# A helical minibinder against antibiotic biosynthesis monooxygenase

A lone tyrosine stands among methionines, alanines and other mostly nonpolar residues on a helical face of antibiotic biosynthesis monooxygenase from Caldilineaceae. That face is the site for a 74-residue minibinder. All structures and binding outcomes here are computed, and none comes from an assay.

Target sequence: MTDRIRMVAEFTVKPENLAAFKRLVGQIVDLVARNEPDALSYEWFFNDDESICTILEVYKDVPAVNAHMANVGPTLYEIMDVAPMTLLHVCGAVPDEMKPTIASMGGTVHTPFAGITREFVAA

Starting binder: MSAEELDEYIKQFKALIKAYDKAIEKIKEAGENSDDEDVKEITEKLWKKLSFLRALLAFFLLYFEDKKEEAEDD

Co-folded model of the target and the binder:
Amino acid sequence: MTDRIRMVAEFTVKPENLAAFKRLVGQIVDLVARNEPDALSYEWFFNDDESICTILEVYKDVPAVNAHMANVGPTLYEIMDVAPMTLLHVCGAVPDEMKPTIASMGGTVHTPFAGITREFVAA
Amino acid sequence: MSAEELDEYIKQFKALIKAYDKAIEKIKEAGENSDDEDVKEITEKLWKKLSFLRALLAFFLLYFEDKKEEAEDD
Repeated sequence: MTDRIRMVAEFTVKPENLAAFKRLVGQIVDLVARNEPDALSYEWFFNDDESICTILEVYKDVPAVNAHMANVGPTLYEIMDVAPMTLLHVCGAVPDEMKPTIASMGGTVHTPFAGITREFVAA
Repeated sequence: MSAEELDEYIKQFKALIKAYDKAIEKIKEAGENSDDEDVKEITEKLWKKLSFLRALLAFFLLYFEDKKEEAEDD
């Protein structure tokens, strides 16, 4: 499973922007659910006071990442207007030509080192 | 969408990214060359927003290249 690309990002949300942020996240999740069969996981989490929102993402491969950004890029731009993205880690075997684009978003690339991935079996 | 149509979008997006790169460079230079802290702050906010939009254009370009590859394999 060396093709998978995983991401973690954090957004800082001010109280006055929380309702708009939640609405936009609802929109982006709906876009992903409808249009991205190769977005394998796309989950947003709040800390206790909802001032920090973390997203954990898993994509099948690099083309799935490109399709994701094409599908939701404009909505993500709106999210960043109401909540700065304060961390972006892109984890996986990222092509060299994609690295400058990740950096221009404020992200860093993290190369595979070790681990296991298991498929869930519903019982 | 045909491979020829995708080639045209790819060409147009490459030109747009190049224009964004030039604009970002000039805005960074204006901030770096200014002694006014308000100008430095405004230019930094602007080139960071443009850099994010440039990243979106780059992802669209990669998406079109992926679609072109799929069309050529058919």

The binder meets the target through its second helix. At one end, its K49 forms a salt bridge with target D81, while its F52 and L53 lie against the tyrosine, Y77. Its F59 meets target methionines midway, and its L62, Y63 and D66 gather around target N66. Each round alters the template, meaning the best design so far, and is compared with it.

## The methionine-rich face

What happens when the binder takes F52V and A58N together?

Predicted binding is weaker. In the template, F52 rests against target L76, Y77, M80 and M105, and A58 touches target T101. Valine offers that greasy patch much less surface, while asparagine puts a polar amide where a methyl group sat. Either could be responsible, and the variant cannot be placed reliably on the target.

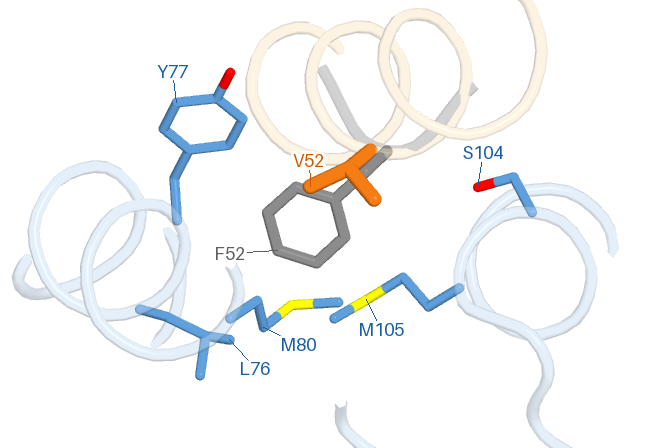
F52V is shown beside target L76, Y77, M80 and M105, with the old side chain gray, the new one orange and target residues blue. These views use one predicted model apiece and draw its polar contacts as dashes; a bond that most other predictions lack is treated as absent in the text.

How does A55R fare?

It comes out behind in the prediction. The binder's small A55 sits against target M105, and with arginine there the complex has no dependable model. A long, charged side chain probably fits poorly against this nonpolar neighbor.

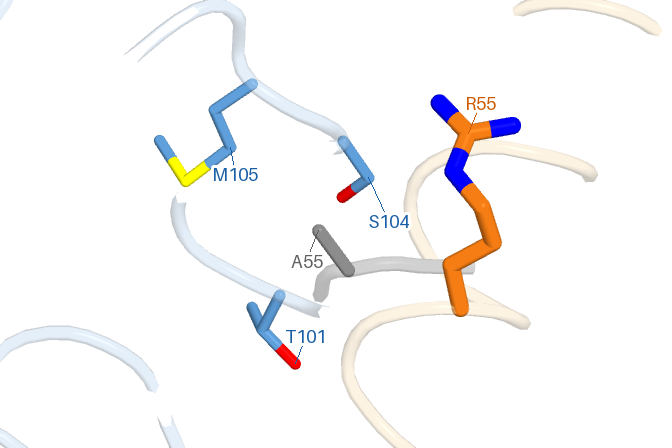
A55R is shown with target T101, S104 and M105.

What do S51A, L62Y and D66K do as a group?

Predicted affinity falls. The template's S51 only grazes target S104, its L62 contacts target N66 and M98, and its D66 touches target P63 while hydrogen-bonding to N66. Lysine reverses the charge and cannot accept that bond, which is a plausible cost. However, the variant's placement is uncertain and the three effects cannot be separated.

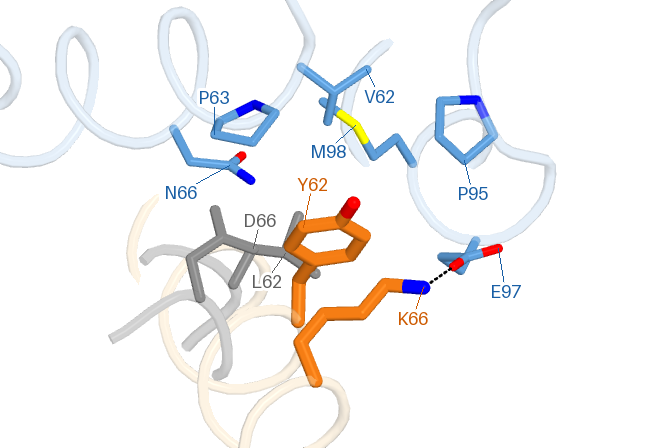
L62Y and D66K are shown near target P63, N66, E97 and M98.

What is the effect of F59V alone?

It is predicted to be harmful. The binder's F59 reaches target M69, M98, T101 and M105, and flexible methionine side chains mold well around aromatic rings. Valine is probably too short to span them, and no clear binding arrangement emerges. The starting design remains the template.

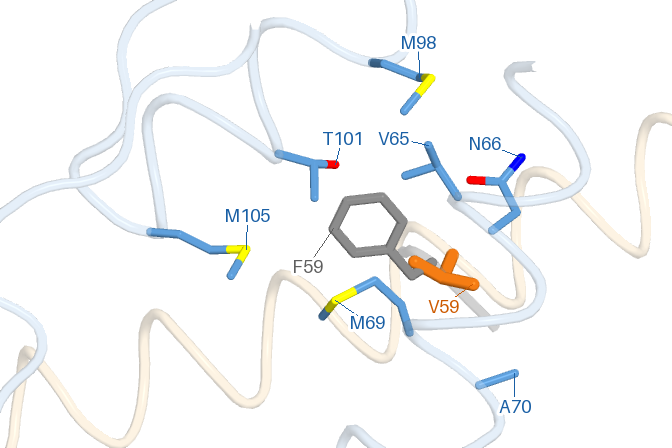
F59V is shown among target M69, M98, T101 and M105.

## Around target N66 and M98

Where does pairing L6I with L62W lead?

Predicted binding is much stronger. Binder position 6, in the first helix, has no consistent contact with the target before or after. At position 62, tryptophan keeps leucine's contacts with target N66 and M98 and extends to E97 and T101. Meanwhile, binder A58 loses target T101 and binder F59 loses target M105. The broad indole ring is the likelier source of the gain, though this round does not isolate it. Both substitutions enter the template.

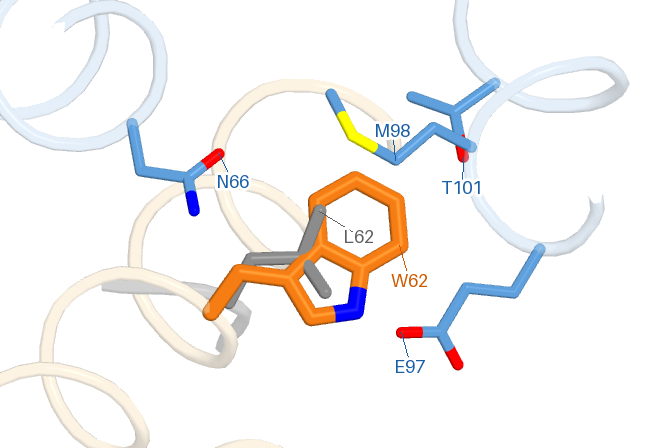
L62W is shown with target N66, E97, M98 and T101.

What follows from W62M?

Predicted affinity drops sharply. Methionine still touches target N66, M98 and T101 but misses E97, and the contacts that binder A58 and F59 lost in the previous round return. Since I6 is still present, this points to the tryptophan itself as valuable. Its wide, rigid ring probably covers this surface better than a slender chain can.

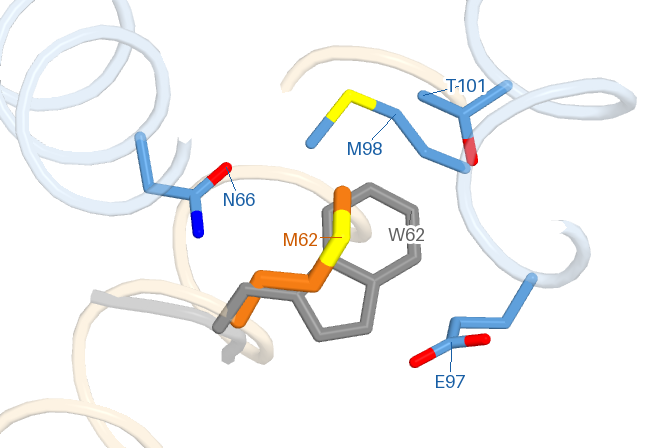
W62M is shown with target N66, E97, M98 and T101.

How does the prediction respond to L53K with F59W?

The pair comes out far behind. The template's L53 leans on target Y77, and its F59 now sits among target N66, M69, M98 and T101. Lysine brings charge to a hydrophobic contact, while tryptophan may crowd the space that phenylalanine fills. With no trustworthy model of the complex, both remain conjectures.

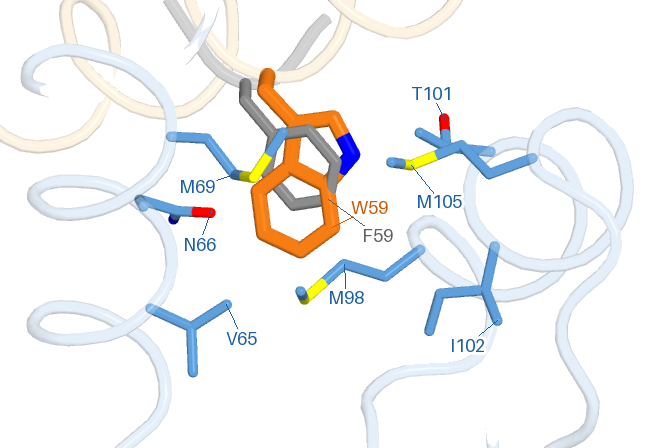
F59W is shown among target N66, M69, M98 and T101.

What about F59W alongside Y63I and D66E?

Predicted binding is far weaker, and the binder finds no settled position. Besides enlarging F59, this variant removes the Y63 ring from target N66, A67 and A70 and lengthens the acidic side chain that hydrogen-bonds to target N66. Any of these could disturb the fit, as F59W is never tested alone.

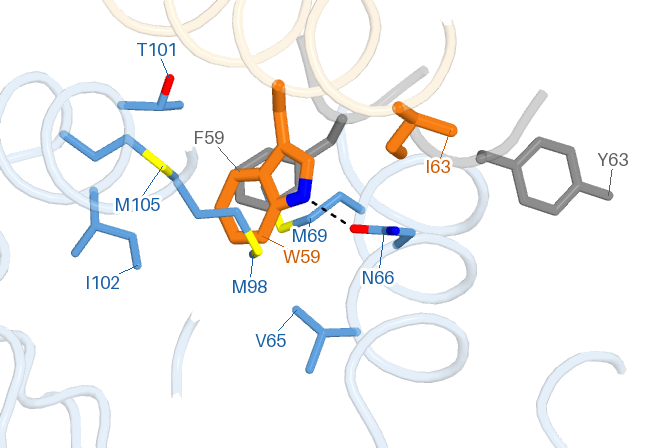
F59W and Y63I are shown, with target N66, M69, M98 and T101 among the residues drawn.

## The binder's first helix and the target's P63–G73 stretch

Does Y9Q make a difference?

Yes, predicted affinity rises. Neither tyrosine nor glutamine at this first-helix position keeps a steady hold on the target, so the contacts do not explain the gain. Glutamine suits helices and might help the binder's own fold. Q9 joins the template.

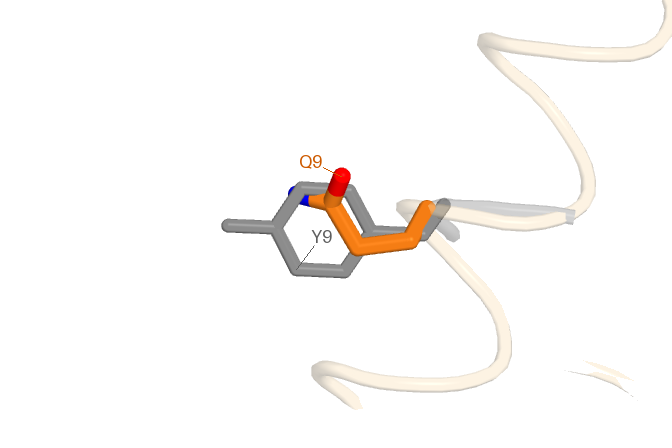
Y9Q is shown, with no target residue close enough to be drawn.

What comes of Y63A?

It is predicted to be very harmful. The binder's tyrosine lies across target N66, A67 and A70, whereas alanine only brushes N66. The target's small alanines leave a shallow surface, which probably needs a large side chain from the binder to cover it.

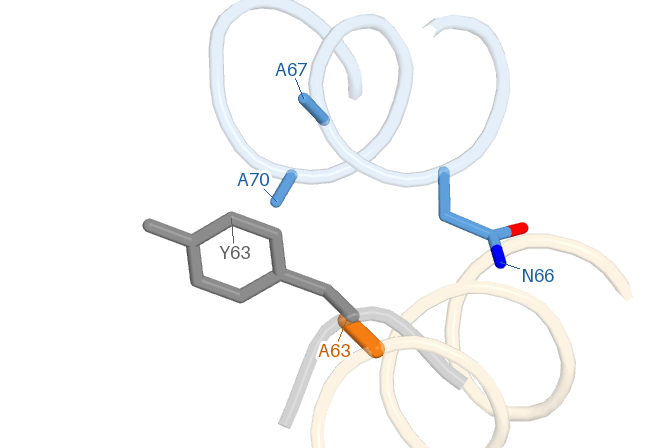
Y63A is shown with target N66, A67 and A70.

How do E29A, D66N and E69A perform together?

They fall far behind in the prediction, with no reliable placement on the target. Binder E29 and E69 have no lasting target contacts, so D66, which touches target P63 and bonds to target N66, is the natural suspect. Its neutral replacement may accept that hydrogen bond less well. Removing three negative charges could also affect the binder as a whole.

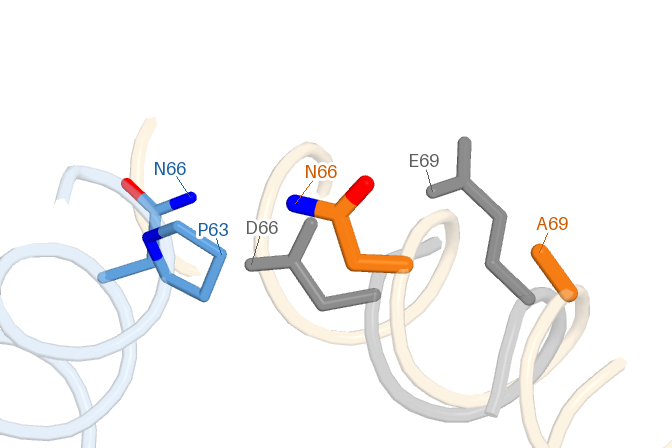
D66N and E69A are shown near target P63 and N66, with the variant laid onto the earlier design's pose.

What does L56V do?

Predicted binding is much weaker. The binder's leucine lies against target G73, which valine scarcely reaches. Glycine has no side chain to meet a partner halfway, so in this template the shorter residue probably leaves a gap.

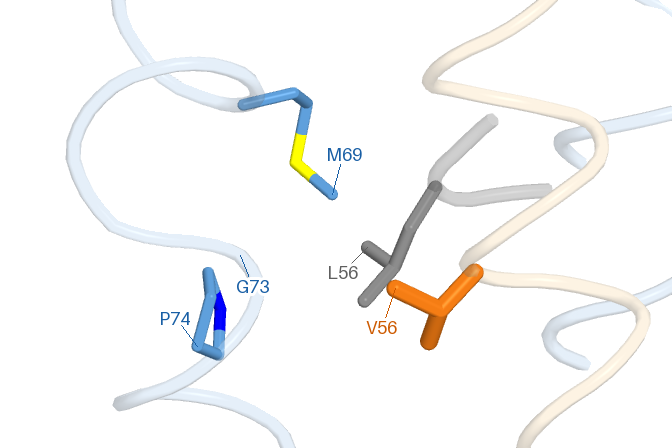
L56V is shown with target M69, G73 and P74.

## Along the binder's second helix

What results from combining K49H, F59Y and F60Y?

Predicted affinity falls steeply, and the bound arrangement is unresolved. In this template, K49 only skims target Y77 and D81, F59 contacts the patch that includes target M69, M98 and M105, and F60 rests on target A70. Histidine is shorter and usually uncharged, and each tyrosine adds a hydroxyl. Burying one among methionines could be costly, but no single cause is established.

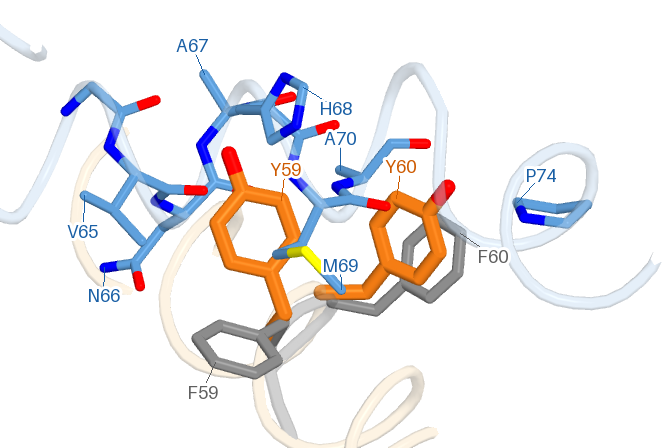
F59Y and F60Y are shown near target N66, M69 and A70, with the variant laid onto the earlier design's pose.

How does the set L53F, A55M and W62E compare?

It is predicted to be strongly harmful. The binder side chains facing target Y77 and M105 both grow, and the tryptophan gives way to a carboxylate that target E97 could repel. No convincing complex is modelled. Given the W62M result, losing the indole probably contributes.

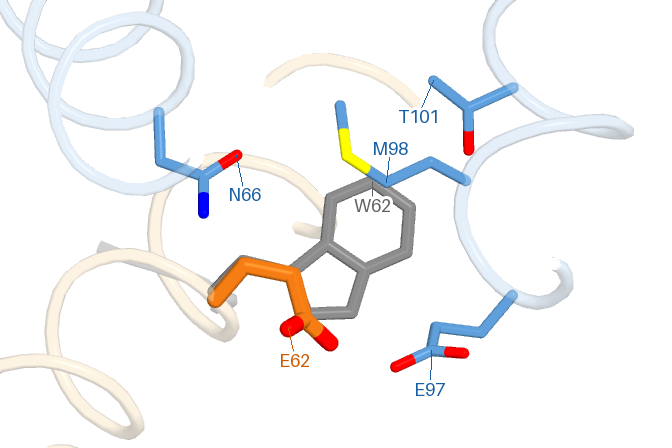
W62E is shown with target N66, E97, M98 and T101.

What happens when A55Y accompanies F59V?

The variant comes out well behind in the prediction, by a large margin and without a dependable placement. Binder A55 and F59 both border target M105, so one side chain grows as its neighbor shrinks. Tyrosine apparently cannot stand in for the missing phenylalanine ring, and it may itself crowd the methionine.

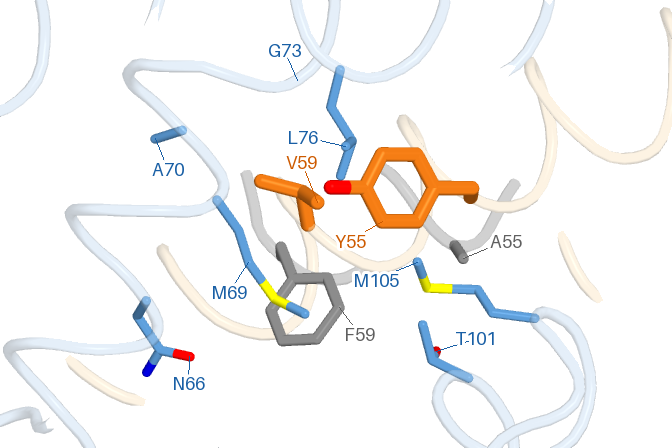
F59V and A55Y are shown with target M69, T101 and M105.

What is the outcome of Q12K, L56V and F60T together?

Predicted binding is stronger. Binder position 12 makes no steady target contact either way. V56 now sits against target G73, and T60 keeps the contact with target A70. Elsewhere, binder K49 settles against target Y77 and binder F59 adds target V65, while binder W62 loses target E97.

L56V alone was predicted to be very harmful, so its effect appears to depend on its companions. Shrinking position 60, one helical turn away, may let the helix seat closer and bring valine within reach, although a role for Q12K cannot be excluded. All three substitutions are kept.

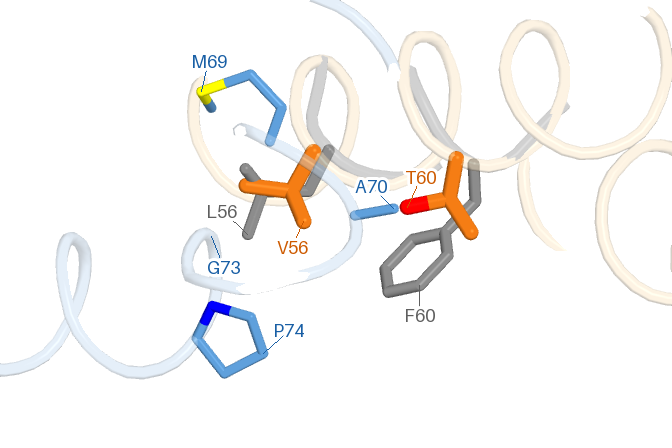
L56V and F60T are shown with target M69, A70, G73 and P74.

## What this target wants

The best design carries L6I, Y9Q, Q12K, L56V, F60T and L62W. Its predicted binding is far stronger than that of the start, and its interface is modelled with confidence.

Final binder: MSAEEIDEQIKKFKALIKAYDKAIEKIKEAGENSDDEDVKEITEKLWKKLSFLRAVLAFTLWYFEDKKEEAEDD

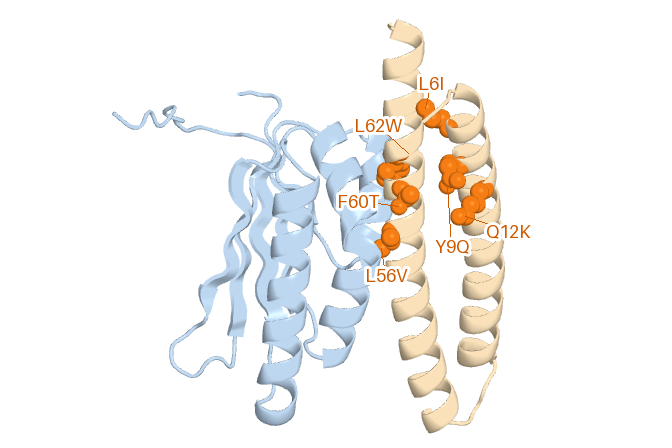
The whole final complex is shown with the target pale blue, the binder pale orange and the side chains that differ from the start as orange spheres.

The predictions favor an aromatic core on the binder's second helix: F59 among the target's methionines, W62 over target N66, M98 and T101, and Y63 across target N66, A67 and A70. A smaller side chain at any of these positions weakens predicted binding. Binder A55 seems best kept small beside target M105. Binder positions 56 and 60 are best chosen together, since valine at 56 is favored only in the company of T60 and K12.

The modelled interface also retains hydrophobic F52 and L53 against target Y77, with K49 forming a salt bridge to target D81 and D66 hydrogen-bonding to target N66. The case for these is less direct, because they change only in groups. Overall, the predictions argue against trimming the aromatic core, putting charge against the nonpolar face, or shortening position 56 on its own.